The starting design, an 83-residue helical minibinder, lay with its first and fourth helices against the strands and loops of its target, a DUF2283 domain-containing protein. Every structure and binding outcome described here was computed rather than measured.

Target sequence: MRITVDEVNDALYFRLDESLVVESEEVQPGIILDYDERGQTIGIEILGIKKRIPAGELKKLQFESV

Starting design: HLTPQERRDVEEALGAGRRIIQFLIAGDGRRAREAFREMLEKAARYRDVPSFQEVVRAFEEGASAEEIERKVVKFRGFLKNLL

Computed backbone of the complex, before any changes:
């Protein structure tokens, strides 16, 4: 999984799998899903992250298996 | 395989596309068009790609914000595949 933070344009991108993006859909304002040829979600893009995440928290990733 | 400059141009075009979407969501058509011009500049080598041409057409024809966003999202899918 690849995670990209674009601080300049206020966005996060999660690439779950490196398969080709065949189709993309903005499912809510500022939330974009990328799909492969099977219809599986392989990318998640979130715009407007400053309104969703406190400053400085973008650099703090916690990975937890429950 | 992209050169470092080509990769930078693709990344900058993706960023400009994010701004197009953000400004359209905010109802700021003027700034959306400014970001569109930046995307055209950074992605000029891909001007013959169908999804690029769809974005251009949507802006030129004065399509709705929703239609423009769909075309921009589609072209960004193509750009994401280059990285």
């Amino acid at each position: 999984m690849r995670i990209t933070v674009d601080e300049v344009n206020d966005a996060l991108y999660f690439r779950l799998d490196e398969s080709l993006v065949v189709e993309s859909e903005e499912v809510q304002p500022g939330i974009i899903l990328d799909y492969d040829e099977r219809g599986q979600t392989i990318g998640i893009e979130i715009l407007g992250i400053k309104k969703r995440i406190p400053a400085g928290e973008l650099k703090k990733l916690q990975f937890e298996s429950v | 395989h992209l050169t470092p400059q080509e990769r930078r141009d693709v990344e900058e075009a993706l960023g400009a596309g994010r701004r197009i979407i953000q400004f359209l969501i905010a109802g700021d058509g003027r700034r959306a068009r400014e970001a569109f011009r930046e995307m055209l500049e950074k992605a000029a080598r891909y001007r013959d790609v169908p999804s690029f041409q769809e974005v251009v057409r949507a802006f030129e024809e004065g399509a709705s914000a929703e239609e423009i966003e769909r075309k921009v999202v589609k072209f960004r899918g193509f750009l994401k595949n280059l990285l």

From helix 1, binder R18 formed salt bridges with target D6 and E45, while I21 and I25 rested against target L47 and P29. From helix 4, binder K80 paired with target D34 and E45, V73 lay against target S24 and I32, and N81 met target L20 and V21. Each step mutated the best design so far, the incumbent, and was judged against it.

The first step combined Q22M and E69R. Q22 had touched target L47 and hydrogen-bonded to the backbone of target N9, and E69 had sat near the like-charged target E26. The predicted hold on the target tightened, and the variant became the incumbent. M22 kept only the L47 contact, while R69 formed a salt bridge with E26. Relief of charge repulsion was a likely cause, although neither mutation was tested alone.

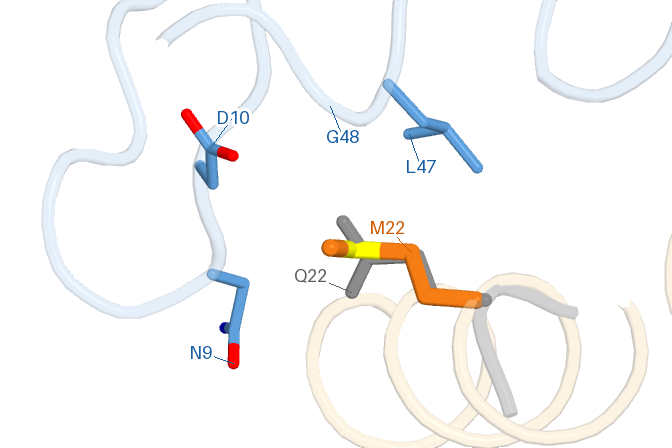
Q22M is shown with the old side chain in gray, the new one in orange and target N9, D10, L47 and G48 in blue. Dashes in these pictures mark polar contacts in a single prediction; the text follows the consensus of the predictions, so the two can differ.

R69N and N81W altered the partner of target E26 and the asparagine that touched target L20 and hydrogen-bonded to the V21 backbone. Modelled binding was worse, and both were discarded. N69 only grazed E26, W81 stayed against L20 and V21 without the hydrogen bond, and binder K80 traded contact with target Y13 for V21. The lost polar contacts or the bulk of tryptophan could have been responsible.

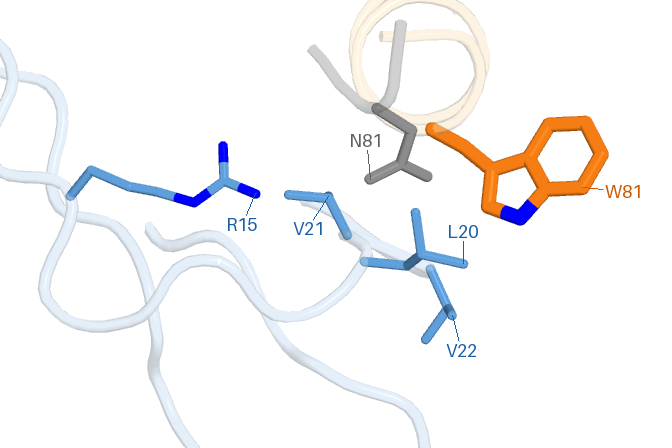
N81W is shown with target R15, L20, V21 and V22.

Next came F23Y, R30E and R69K. Of the old residues, only R69, paired with target E26, had made lasting contact. The variant showed essentially unchanged predicted binding and was not kept. K69 preserved the salt bridge, suggesting that lysine could stand in for arginine. Y23 and E30 stayed off the interface, and binder E66 came near the like-charged E26.

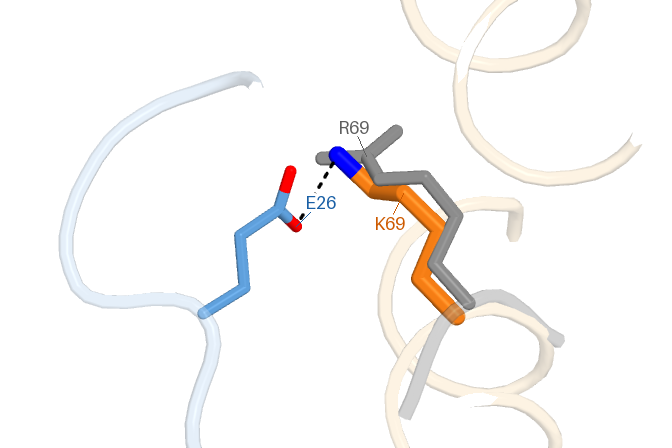
R69K is shown with target E26.

R18N and R76F replaced arginines that both paired with target E45; R18 had also reached target D6, N9, A11 and L47. Relative to the incumbent, the mutant was computed to bind worse and was dropped. N18 hydrogen-bonded to E45 and touched L47, and F76 leaned on target I32. Neither could form salt bridges, which probably left the acidic patch poorly matched.

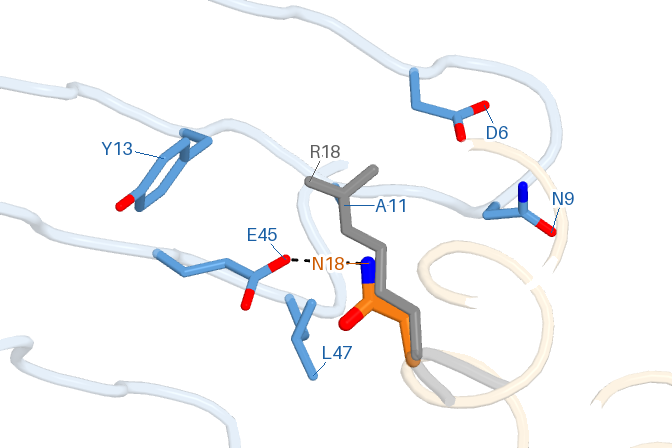
R18N is shown with target D6, N9, A11, Y13, E45 and L47.

G15W and N81D changed a glycine that skimmed target D6 and N9 and the asparagine beside target L20 and V21. The binder was expected to bind far less avidly, and the incumbent stood. The variant could not be placed reliably, so no contacts explained the result. Crowding by tryptophan, or the cost of a charge beside nonpolar residues, remained conjecture.

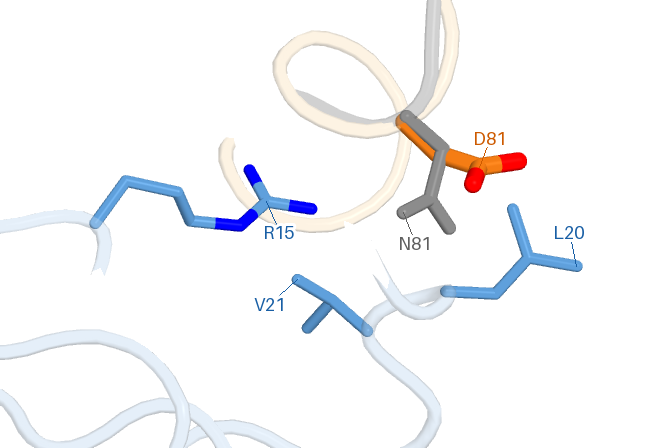
N81D is shown with target R15, L20 and V21, with the variant laid onto the earlier design's pose.

R19K and M22V shortened the side chains that hydrogen-bonded to target N9 and lay against target L47, respectively. The predicted hold loosened greatly, and neither was retained. K19 scarcely reached N9, while V22 still touched L47. The lost hydrogen bond may have mattered, as may the poor fit of β-branched valine to a helix.

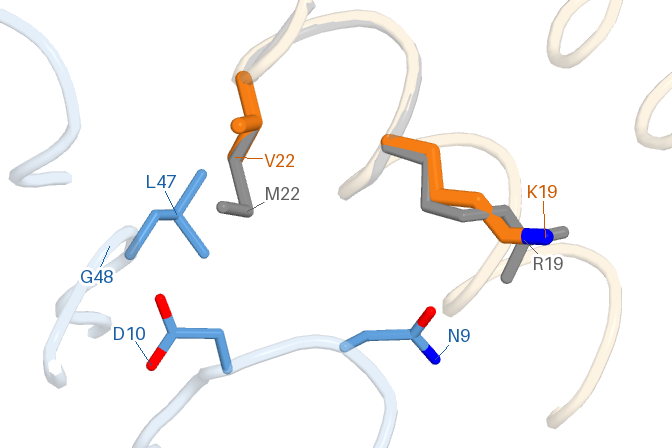
M22V and R19K are shown with target N9, D10, L47 and G48.

H1S, D48H and L83V changed loop residues that had no lasting contact with the target. Under these mutations, modelled binding was better, and all three were carried forward. V83 brushed target R2, and binder K80 gained a backbone hydrogen bond with target R15. These small changes did not clearly account for the gain.

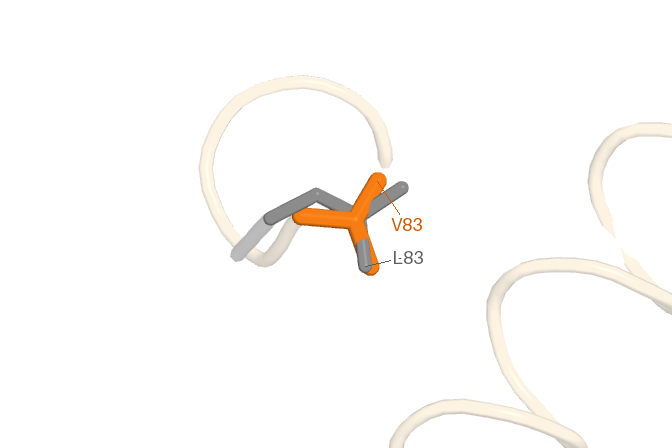
L83V is shown with no target residue close enough to be drawn.

R18I and R69Y replaced the arginine spanning target D6 and E45 and the one paired with target E26. The variant showed far poorer predicted binding and was rejected. I18 touched target N9 and L47 but neither acid, Y69 hydrogen-bonded to E26, and binder V73 lost contact with target E25. As with R18N, the missing charge at position 18 was a plausible cause, though not an isolated one.

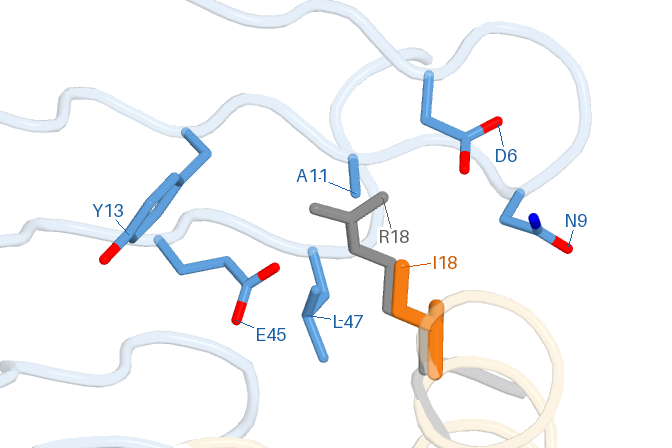
R18I is shown with target D6, N9, A11, Y13, E45 and L47.

I25M, R69N and V83D changed residues that had met target P29, E26 and, faintly, R2. Against the incumbent, computed binding was far worse, and the set was discarded. M25 touched both P29 and target G30, and D83 formed a salt bridge with R2, whereas N69 almost lost E26. The added contacts made so large a decline hard to explain, although asparagine may also have weakened helix 4.

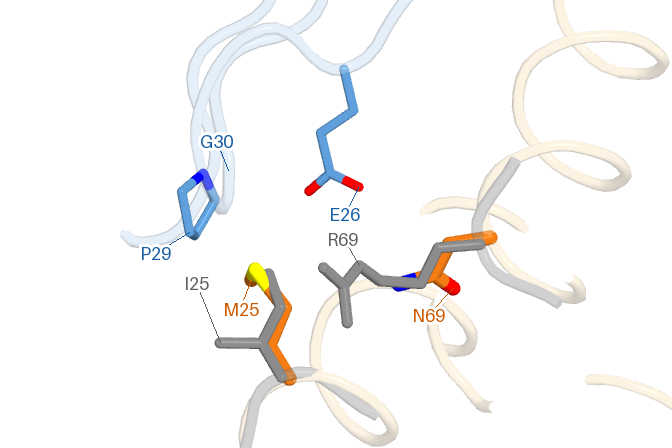
I25M and R69N are shown with target E26, P29 and G30.

M22S and R76Y altered the methionine against target L47 and an arginine paired with target E45. The prediction was for less avid binding, so the incumbent remained. S22 made only glancing contact with L47, while Y76 lay against E45 and hydrogen-bonded to it. Serine was possibly too small to cover the leucine, but the tyrosine could also have contributed.

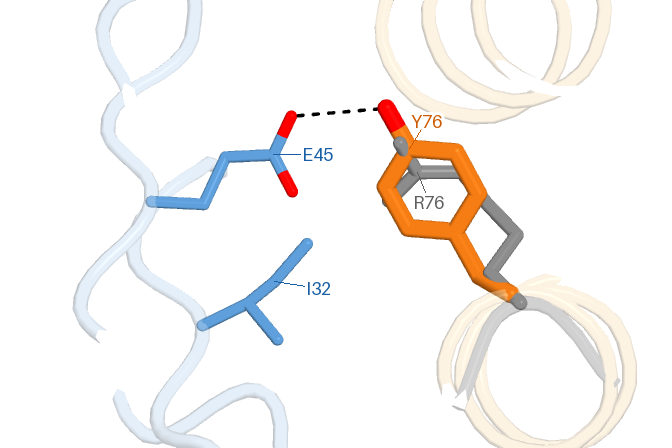
R76Y is shown with target I32 and E45.

R69Y and N81F put aromatic rings in place of the partners of target E26 and the target V21 backbone. The modelled hold loosened sharply, and the pair was dropped. No dependable arrangement of the complex emerged, leaving the cause uncertain. Phenylalanine cannot make the side-chain hydrogen bonds of asparagine, and every variant that replaced N81 had fared poorly, though always alongside another mutation.

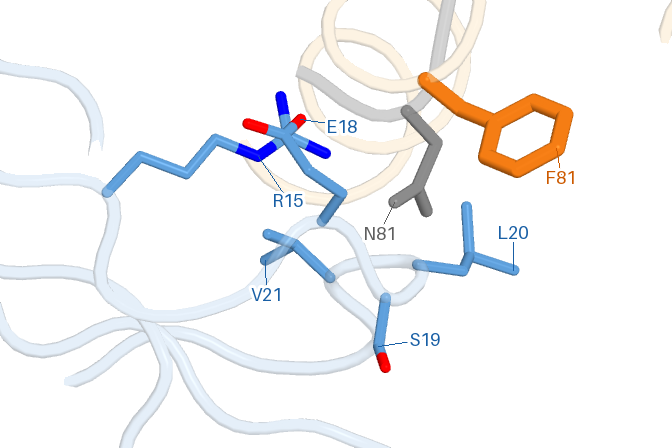
N81F is shown with target R15, E18, S19, L20 and V21.

M22Q, R30E and R69M followed. M22 had touched target L47, R30 had no steady partner, and R69 had paired with target E26. Predicted binding was largely unaffected, and the incumbent was kept. Q22 retained L47 and recovered its hydrogen bond to the target N9 backbone, while M69 hardly met E26. Unless these effects cancelled, removing the acid at position 69 may have mattered more in the first step than adding a salt bridge.

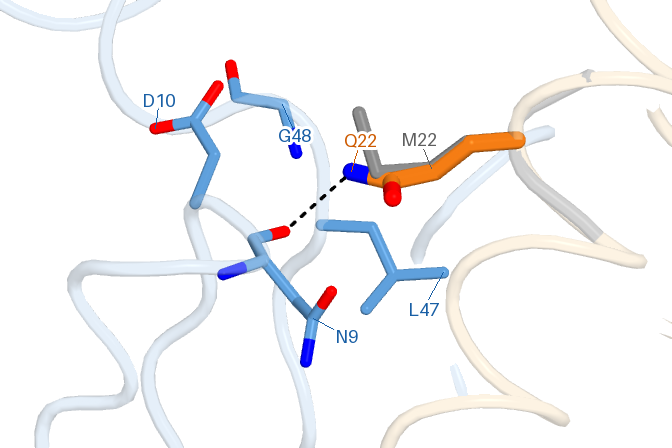
M22Q is shown with target N9, D10, L47 and G48.

G15S and R76M changed the glycine near target D6 and N9 and an arginine bridging to target E45. The variant showed about the same computed binding and was not adopted. S15 hydrogen-bonded to D6, and M76 only brushed E45. Either the new bond offset the loss, or the salt bridge was dispensable because binder R18 and K80 already engaged E45.

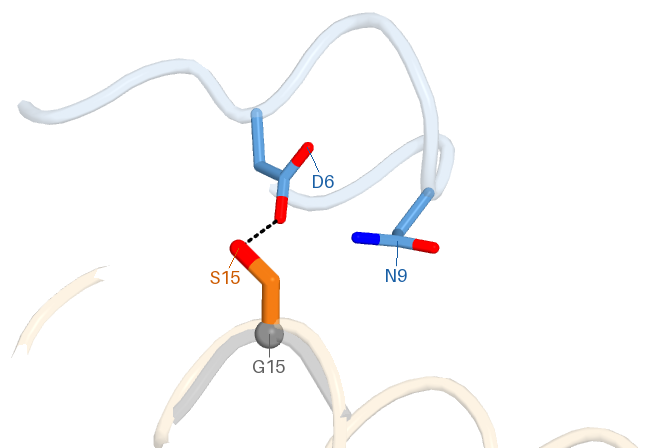
G15S is shown with target D6 and N9.

M22W was then paired with R76M, at positions that had contacted target L47 and E45. Compared with the incumbent, the mutant was predicted to bind better, and it took over. W22 spread across target L47, G48 and K51, M76 grazed E45, and binder R18 added close contact with E45 to its salt bridge. The broad indole ring plausibly helped by covering more surface, although it was not tested alone.

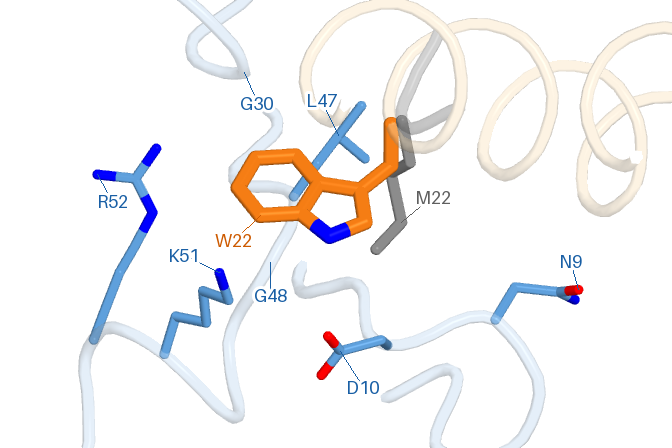
M22W is shown with target N9, D10, G30, L47, G48, K51 and R52.

I21F and K80N replaced an isoleucine against target L47 and the lysine that engaged target Y13, R15, D34 and E45. The binder was expected to bind much less avidly, and both were rejected. F21 additionally reached target E26 and I32. N80 kept Y13 and R15 but lost the salt bridges to D34 and E45. That loss was a likely cause, though the ring may also have disturbed binder R69, which no longer lay closely against E26.

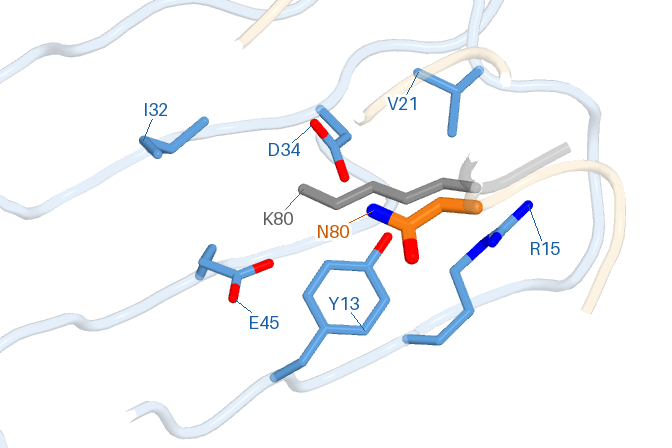
K80N is shown with target Y13, R15, V21, I32, D34 and E45.

W22M and F52Y changed the tryptophan covering target L47, G48 and K51 and a helix 3 residue outside the interface. The predicted hold was about unchanged, and the incumbent stayed. M22 touched only L47, and Y52 found no lasting partner. The contacts did not explain this tolerance, which cast doubt on crediting the earlier gain to tryptophan alone.

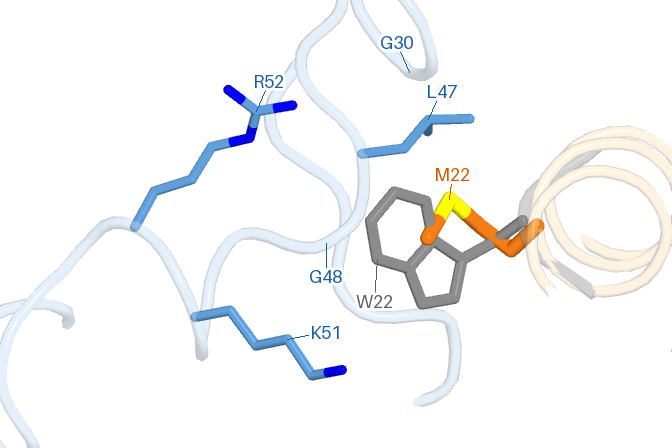
W22M is shown with target G30, L47, G48, K51 and R52.

The best design overall carried H1S, Q22W, D48H, E69R, R76M and L83V. It was predicted to bind far better than the starting design, through a confidently modelled interface in which binder V83 also made a backbone hydrogen bond with target R2.

Final design: SLTPQERRDVEEALGAGRRIIWFLIAGDGRRAREAFREMLEKAARYRHVPSFQEVVRAFEEGASAEEIRRKVVKFMGFLKNLV

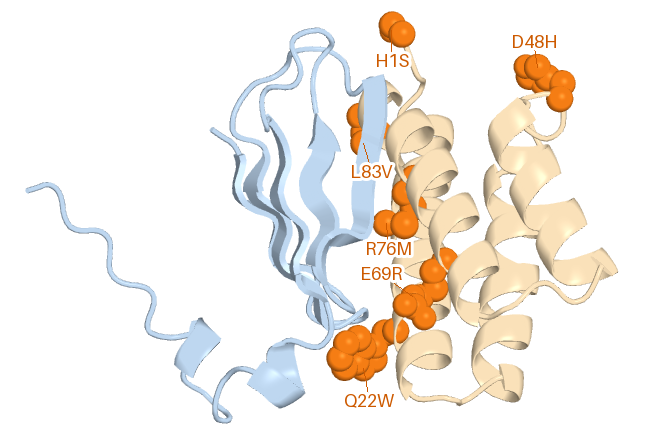
The final complex is shown with the target in pale blue, the binder in pale orange and the side chains that differ from the start as orange spheres.

Taken together, and allowing that mutations always came in groups, the predictions favored long, positively charged side chains at binder positions 18 and 80, facing target D6, D34 and E45. They also favored keeping binder R19 for target N9 and N81 for the target V21 backbone. Binder I21, I25 and V73 supplied nonpolar contact. Position 22 suited a side chain long enough to cover target L47, whether tryptophan, methionine or glutamine. Opposite target E26, position 69 accepted arginine, lysine or methionine, and position 76 did not need a charge. The predictions disfavored variants with glutamate, asparagine or tyrosine at 69, serine or valine at 22, aromatic rings at 15, 21, 76 or 81, or aspartate at 81. New contacts elsewhere did not rescue any variant that had lost the charge at 18 or 80.